Designing a minibinder against a GNAT acetyltransferase domain

A tyrosine in a loop near the end of the target's chain forms one side of the site we are looking at, and a short helix bearing a phenylalanine, a histidine and a cysteine forms the other. The target is an acetyltransferase (GNAT) domain protein from Bacteroidota, and the binder is 70 residues long. Every structure and every effect on binding described here is predicted by computation, not measured.

Here is the target: MDIRPITTAEEESYRFVENLLTEAFPAHERRDLSQQRFHTDCHPLFKCHVIEEAGIPIGLLTFWDFAEFGYIEHFAIKSELRNHRYGERALKLLQWRIKKPIVVEVEHPDDETAERRIRFYERAGFRLCPFDYSQPPYREGDAPYPMRLMEYGDIAMETRYEAIKKRLYKEVYYVEIPPQE

And here is the starting binder: QKESKREEREQIKEATELLKSVKNKDEIIEVLEKMVKKYPGNPLFKFLLKMAKYMSEETAMEILKKFIEQ

Co-folded model of the target and the binder:
């Protein structure tokens, strides 16, 4: 298994990632495709990966490589392959390579699908953080989305939550930091 | 549709030429504000302007380097 960084110049691999991204995530959970392409080719902290098994594309992982921690923005395996533990293997490989804490956003555990996703990350050594988190919208005029954060490794989330939130807001979502509530 | 995409690419090339001479983030923002006013139908310029306003000077200059090298 490999998690391979790509650019839009790798046309076959990028088409696979772009198609899976649009299939797996509703439009409000992702950027416009032109913005996604710009991040992929031009943003020094953003990494677009294809996940491959024996050279065959099976998934995607988009990742922000901050100095103190990594942030997973999008992670998906092809729907027909999800019961083969490819997601867990990919996440463990990422953890081994980057050797620093990782943050991910997850939906509130309001239904079985959301709870299953939380348990998936927990099996990979993530823990659910005790904070109500609002994901900024990707598009002006859209509402913030209620989410939770999960952490892998020692990021000291209980003391650093506000700093980590500010960083995600500014550097991933390009929004002003709202007045605290 | 094909003509609209060609126009957007030419507008991006115009912006790229102007950006080759900028020295700092404030100058990047000035060029992008001009491009947003000149080409309000090109969605990329508003996105780039938003990015430039919220990022550090160091990151903005690194992105600029990669953008020009395309």
């Amino acid at each position: 298994m490999d998690i391979r960084p790509i650019t839009t110049a790798e046309e076959e691999s990028y088409r696979f990632v772009e198609n899976l991204l649009t299939e797996a995530f509703p439009a409000h959970e992702r950027r416009d495709l032109s913005q996604q392409r710009f991040h992929t080719d031009c943003h020094p902290l953003f990494k677009c990966h294809v996940i491959e098994e024996a050279g065959i594309p099976i998934g995607l992982l988009t990742f922000w490589d901050f100095a103190e921690f990594g942030y997973i923005e999008h992670f998906a395996i092809k729907s027909e392959l999800r019961n083969h533990r490819y997601g867990e293997r990919a996440l463990k490989l990422l953890q081994w390579r980057i050797k620093k804490p990782i943050v991910v956003e997850v939906e509130h555990p309001d239904d079985e699908t959301a709870e299953r996703r939380i348990r998936f990350y927990e099996r990979a050594g993530f823990r659910l953080c005790p904070f109500d988190y609002s994901q900024p919208p990707y598009r002006e005029g859209d509402a913030p989305y209620p989410m939770r954060l999960m952490e892998y490794g020692d990021i000291a989330m209980e003391t650093r939550y506000e700093a980590i939130k500010k960083r995600l807001y500014k550097e991933v979502y390009y929004v002003e930091i709202p007045p605290q509530e | 549709q094909k003509e609209s995409k060609r126009e957007e690419r030419e507008q991006i090339k115009e912006a790229t030429e102007l950006l080759k001479s900028v020295k700092n983030k404030d100058e990047i923002i000035e060029v992008l504000e001009k491009m947003v006013k000149k080409y309000p139908g090109n969605p990329l310029f508003k996105f780039l302007l938003k990015m430039a306003k919220y990022m550090s000077e160091e990151t903005a200059m690194e992105i600029l380097k990669k953008f020009i090298e395309q």

That tyrosine is the target's Tyr174, and the helix carries its Gln35, Phe38, His39 and Cys42. The binder's third helix spans both sides, using Phe47, Leu48, Lys50, Met51 and Tyr54. Its fourth helix sets Glu62, Ile63, Lys66 and Phe67 along the target's stretch from Phe38 to Pro44. All replacements are in the binder, and we compare each mutant with the parent, the best design so far.

We begin with phenylalanine 47 to serine and methionine 55 to glutamine. Predicted binding is greatly reduced. In the parent, Phe47 rests against the target's Gln35, His39 and Tyr174, while Met55 only grazes its His43 and Tyr174. The mutant cannot be placed reliably on the target, so we have no new contacts to read. Losing the well-engaged ring is the likelier cause.

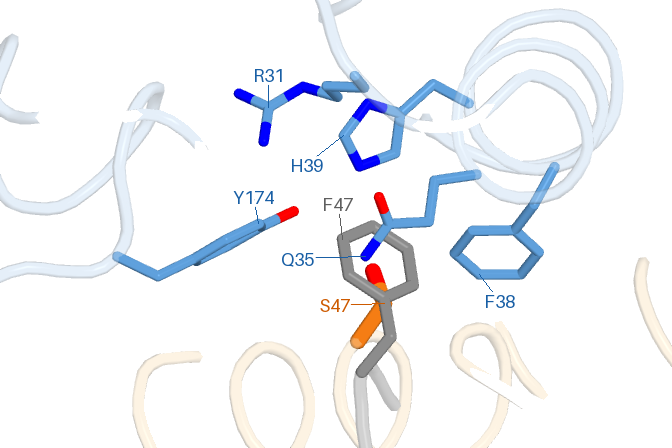
Phenylalanine 47 to serine, with the old side chain in gray, the new one in orange, and the target's Arg31, Gln35, Phe38, His39 and Tyr174 in blue. Each close-up shows one of several predicted models, with close polar atoms joined by dashes; some don't hold up in repeat predictions, and the text doesn't count them.

With phenylalanine 47 to glutamate and leucine 48 to alanine, predicted affinity decreases. The glutamate keeps only Gln35 of the ring's partners and brings a negative charge near the target's Asp32. The alanine no longer reaches the target's Phe38. The binder's Tyr54 also loses its hydrogen bond to the backbone of the target's Glu176, so there are several plausible costs.

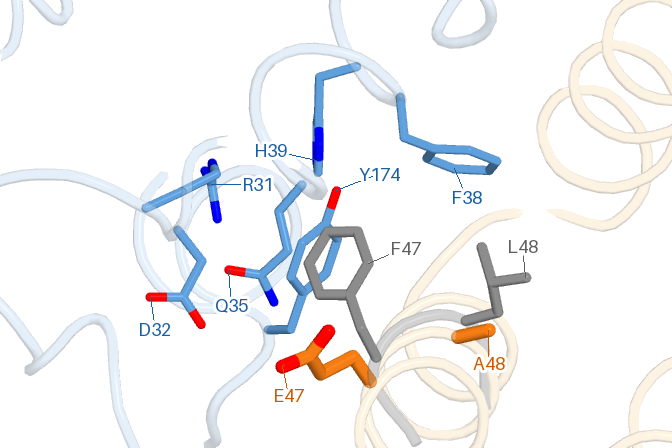
Phenylalanine 47 to glutamate and leucine 48 to alanine, near the target's Asp32, Gln35 and Phe38.

Now take leucine 48 to phenylalanine and methionine 51 to phenylalanine. Predicted affinity decreases sharply. Both rings still meet the target's Phe38, but position 51 trades the target's His39 for His43. Farther away, the binder's Tyr54 loses its backbone hydrogen bond and its contact with Val175, and its Glu62 leaves the target's Pro44. Rigid rings in the middle of the interface may be dislodging the edges.

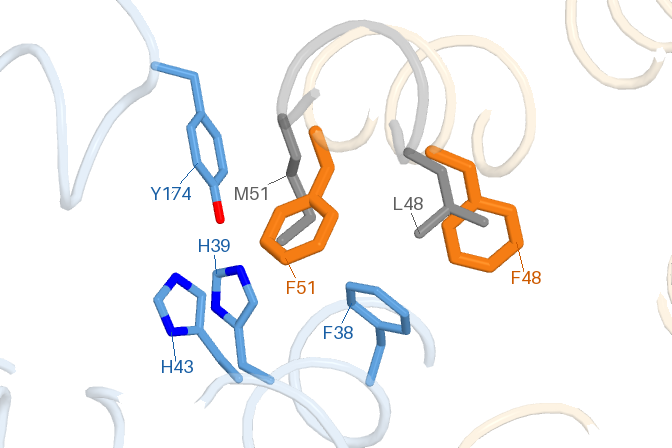
Methionine 51 to phenylalanine and leucine 48 to phenylalanine, beside the target's Phe38, His39, His43 and Tyr174.

Methionine 51 to tyrosine, with isoleucine 63 to valine, leaves predicted binding much reduced. The parent's Met51 lies among the target's Phe38, His39 and Tyr174, and its Ile63 against Phe38, Cys42, His43 and Pro44. No dependable arrangement of the mutant complex emerges. A ring at 51 may again be a poor fit, though the valine could contribute.

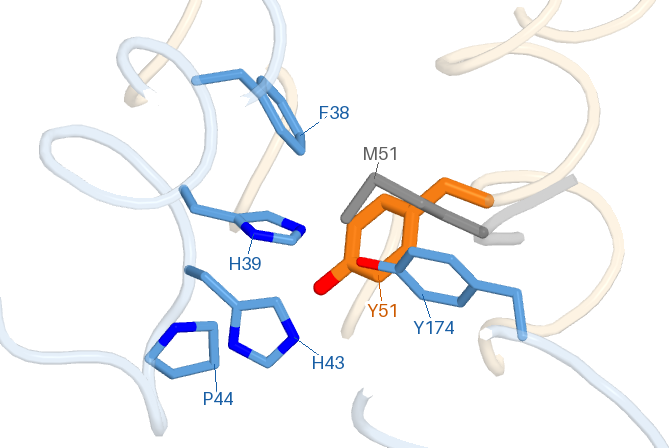
Methionine 51 to tyrosine, with the target's Phe38, His39, His43, Pro44 and Tyr174.

For tyrosine 54 to arginine and lysine 65 to asparagine, predicted binding is essentially unchanged. The arginine gives up the target's Val175 and the backbone hydrogen bond, but stays against Tyr174 and forms a salt bridge with Glu176, which may be an even exchange. Position 65 has no lasting contact either way. We keep the parent.

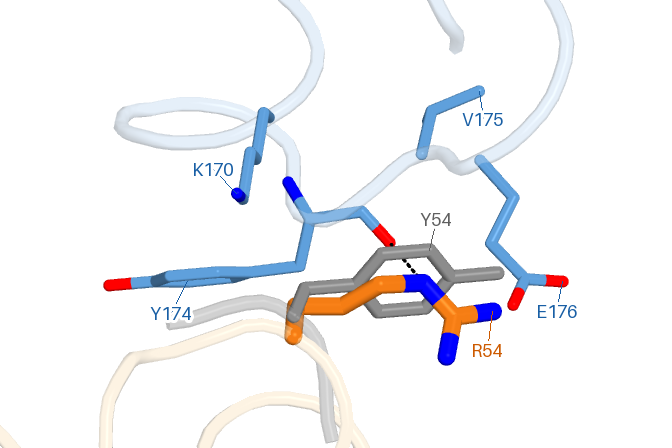
Tyrosine 54 to arginine, next to the target's Lys170, Tyr174, Val175 and Glu176.

Next come lysine 50 to tryptophan and tyrosine 54 to phenylalanine, and predicted affinity decreases. The lysine lies along the target's Tyr174, whereas the bulkier tryptophan hardly reaches it. Phe54 has no hydroxyl and makes no hydrogen bond to the target's Glu176, although it keeps the tyrosine's neighbours and adds Lys170. This pair alone cannot tell us which replacement matters.

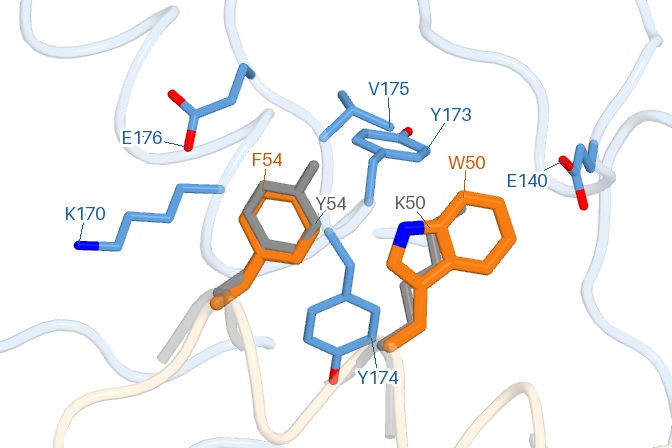
Tyrosine 54 to phenylalanine and lysine 50 to tryptophan, by the target's Lys170, Tyr174, Val175 and Glu176.

When we combine phenylalanine 47 to threonine with lysine 66 to tyrosine, predicted binding is severely reduced. The short threonine touches the target's Gln35 but neither His39 nor Tyr174, and the binder's Tyr54 loses its hydrogen bond. Tyr66 keeps the target's Cys42 and adds Pro44, apparently too little to compensate.

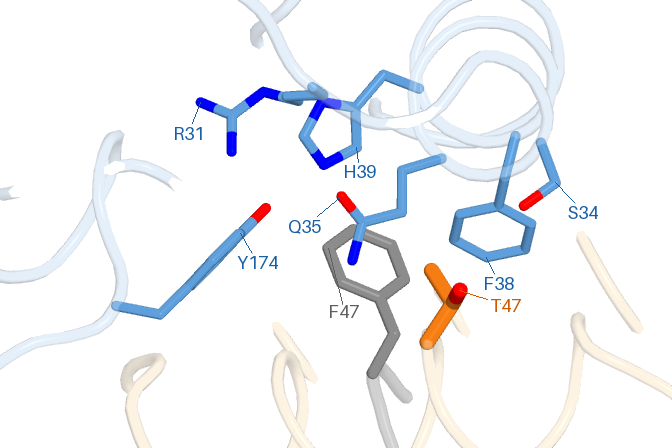
Phenylalanine 47 to threonine, among the target's Gln35, Phe38, His39 and Tyr174.

Phenylalanine 47 to histidine and phenylalanine 67 to tyrosine together bring a large decrease in predicted affinity. His47 still meets the target's Gln35 and Tyr174 and now hydrogen-bonds to His39, while Tyr67 keeps Phe38 and Cys42. The contacts do not explain the loss. Both rings become more polar, so the cost may lie in shedding their water.

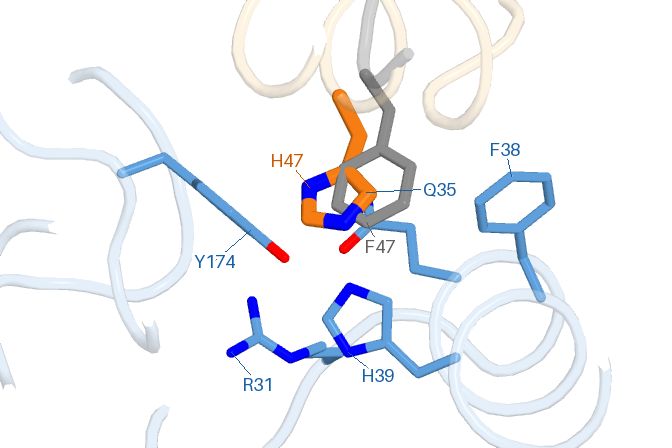
Phenylalanine 47 to histidine, with the target's Arg31, Gln35, His39 and Tyr174.

Consider phenylalanine 47 to lysine with glutamine 70 to leucine. Here predicted binding is strongly reduced. The lysine forms a salt bridge with the target's Asp32 and keeps Gln35, but leaves His39 and Tyr174. Leu70 settles against the target's Asp41, which the glutamine only brushes. An exposed charge pair seems a poor substitute for the ring.

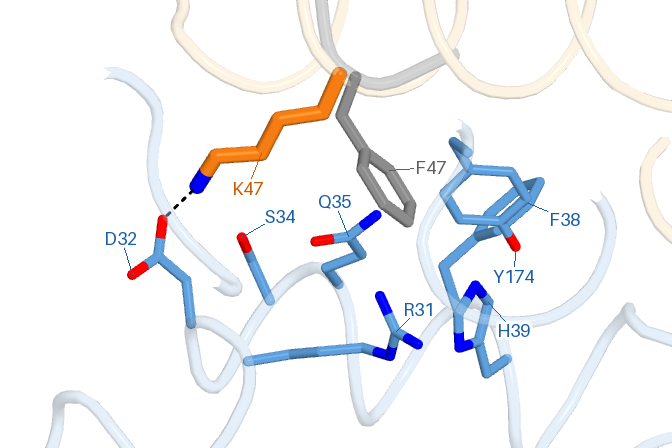
Phenylalanine 47 to lysine, near the target's Asp32, Gln35, His39 and Tyr174.

Predicted affinity decreases with phenylalanine 47 to valine and tyrosine 54 to methionine. Valine is nonpolar, yet it retains only the target's Gln35, suggesting that reach matters too. Met54 covers the target's Lys170 and Tyr174 through Glu176, without the tyrosine's hydrogen bond.

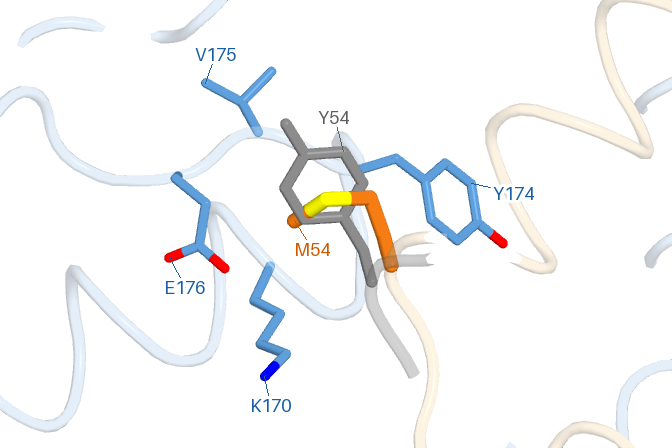
Tyrosine 54 to methionine, against the target's Lys170, Tyr174, Val175 and Glu176.

On the fourth helix, threonine 59 to glutamine and glutamate 62 to phenylalanine give reduced predicted binding. Position 59 swaps glancing contacts with the target's His43 and Pro44 for equally light ones with Leu45 and Glu171. Phe62 meets the target's Pro44 just as the glutamate does, so the added nonpolar surface finds no new partner. Beyond that, the contacts offer little explanation.

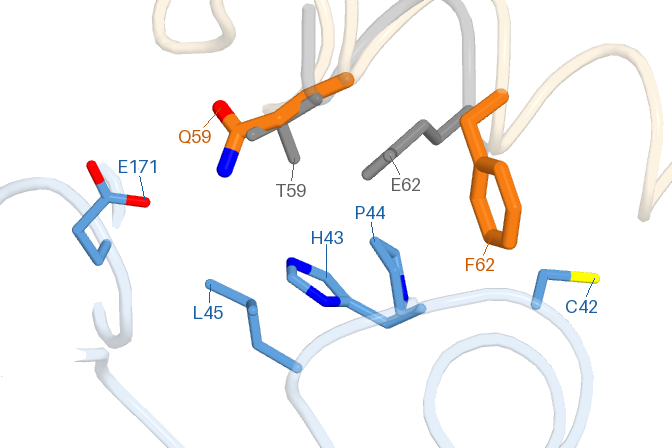
Glutamate 62 to phenylalanine and threonine 59 to glutamine, around the target's His43, Pro44, Leu45 and Glu171.

We turn to lysine 50 to arginine with tyrosine 54 to phenylalanine. Predicted binding is improved. Arg50 stays against the target's Tyr174 and adds a hydrogen bond to its backbone, while Phe54 again spans Lys170 and Tyr174 through Glu176. This mutant differs from the earlier tryptophan one only at 50, so with Phe54 present, arginine is the favored choice of the two. Its long, flexible chain probably helps it lie along a ring while donating a hydrogen bond. Both replacements pass into the new parent.

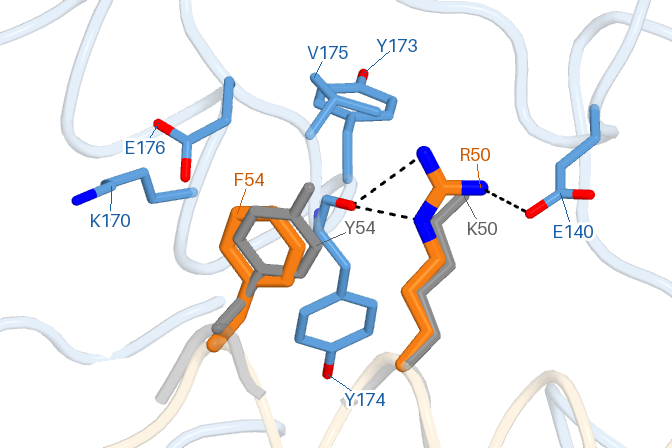
Tyrosine 54 to phenylalanine and lysine 50 to arginine, with the target's Glu140, Lys170, Tyr174, Val175 and Glu176.

From there, phenylalanine 47 to tyrosine and arginine 50 to tryptophan make predicted affinity decrease steeply. The parent's Phe47 now also touches the target's Arg31. Tyr47 hydrogen-bonds to Arg31 and His39 but loses Tyr174, and the binder's Phe54 slips off the target's Lys170. Trp50 retains the backbone hydrogen bond to Tyr174, so that bond alone is evidently not enough.

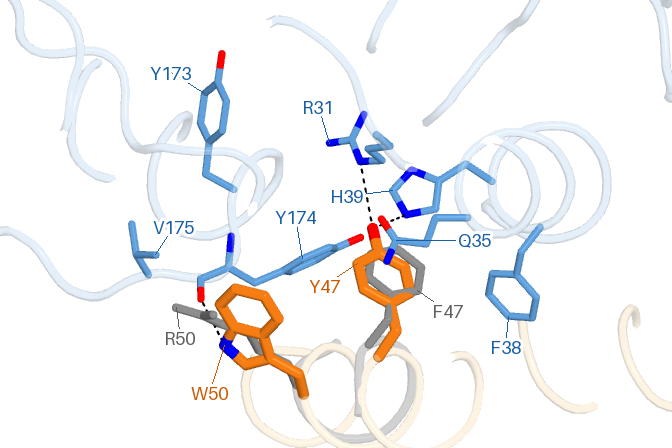
Phenylalanine 47 to tyrosine and arginine 50 to tryptophan, near the target's Arg31, Gln35, His39 and Tyr174.

With phenylalanine 47 to glutamine and arginine 50 to isoleucine, predicted binding is again greatly reduced. The glutamine hydrogen-bonds to the target's Asp32 and keeps Gln35, but leaves Arg31, His39 and Tyr174. The isoleucine cannot make arginine's hydrogen bond and only skims the target's Glu140 and Tyr174. Both positions loosen their hold on that tyrosine, a likely reason for the drop.

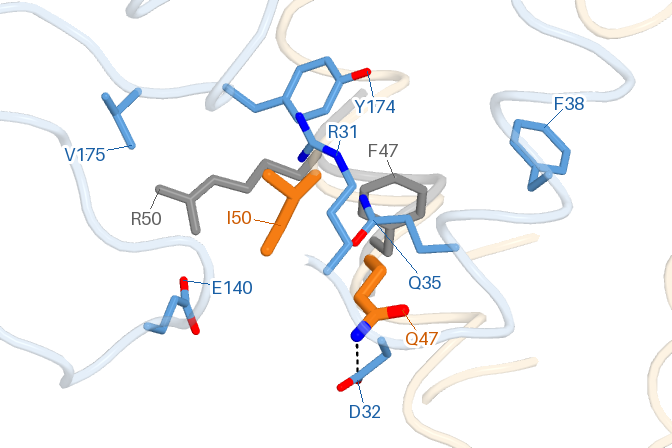
Phenylalanine 47 to glutamine and arginine 50 to isoleucine, with the target's Asp32, Gln35, Glu140 and Tyr174.

Now we pair leucine 48 to methionine with lysine 66 to asparagine, and predicted affinity increases. Met48 keeps the contact with the target's Phe38, and the binder's Leu44 joins it there. Asn66 stays beside the target's Cys42 and adds a hydrogen bond to its backbone, a job well suited to a short amide. Either change could be responsible, and this mutant becomes the parent.

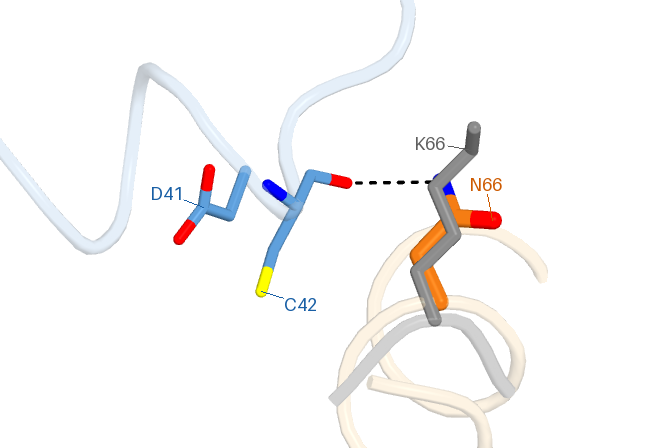
Lysine 66 to asparagine, beside the target's Asp41 and Cys42.

Phenylalanine 47 to glutamine, this time with asparagine 66 to valine, produces a large decrease in predicted affinity. In this parent Phe47 reaches the target's Arg31, Gln35, Phe38, His39 and Tyr174. The glutamine keeps only Gln35 and bonds to Asp32. Val66 touches the target's Cys42 but cannot supply the hydrogen bond. A new bond from the binder's Arg50 to the backbone of the target's Tyr173 does not appear to offset these losses.

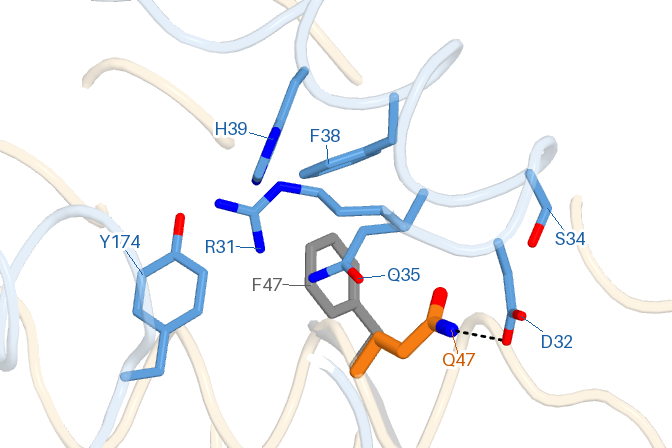
Phenylalanine 47 to glutamine, among the target's Arg31, Asp32, Gln35, Phe38, His39 and Tyr174.

With isoleucine 63 to threonine and phenylalanine 67 to leucine, predicted binding is improved. Both smaller side chains keep the target's Phe38 and Cys42, although Thr63 gives up His43 and Pro44. The binder's Met55 now rests on the target's His43, while its Phe47 leaves Phe38. Less bulk may let the helices seat more comfortably, but the contacts do not settle it. We carry both replacements forward.

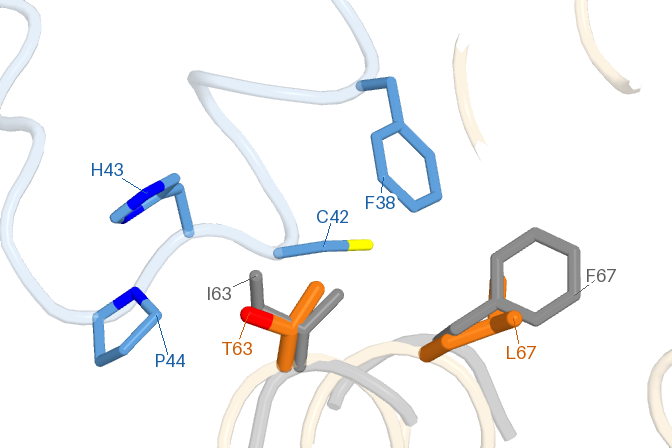
Isoleucine 63 to threonine and phenylalanine 67 to leucine, facing the target's Phe38, Cys42, His43 and Pro44.

That mutant is the best overall, with predicted binding greatly improved over the start and a confidently modelled interface. It carries Met48, Arg50, Phe54, Thr63, Asn66 and Leu67, and in this model Arg50 also forms a salt bridge with the target's Glu140.

Its sequence is: QKESKREEREQIKEATELLKSVKNKDEIIEVLEKMVKKYPGNPLFKFMLRMAKFMSEETAMETLKNLIEQ

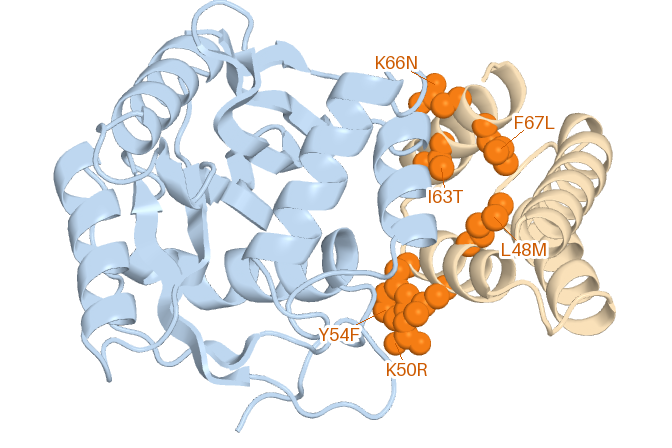
The whole final complex, with the target in pale blue, the binder in pale orange, and the side chains that differ from the start as orange spheres.

So what does this target want? Bearing in mind that the replacements all come in pairs, the predictions favor phenylalanine at binder position 47, spanning the target's Arg31, Gln35, His39 and Tyr174. Every mutant that changes it fares worse, even with new hydrogen bonds or a salt bridge. Around the target's Tyr174 they favor arginine at 50 and phenylalanine at 54, though 54 seems to tolerate tyrosine or arginine. Against its Phe38 they favor flexible methionines at 48 and 51. Along its Cys42 they favor modestly sized threonine at 63 and leucine at 67, with asparagine at 66 bonding to the backbone.

They argue against smaller, polar or charged side chains at 47, tryptophan or isoleucine at 50, and added rings at 48, 51, 62 or 66. The favored binder covers the target's Phe38 and Tyr174 without crowding them, and places its hydrogen bonds on the exposed backbone nearby.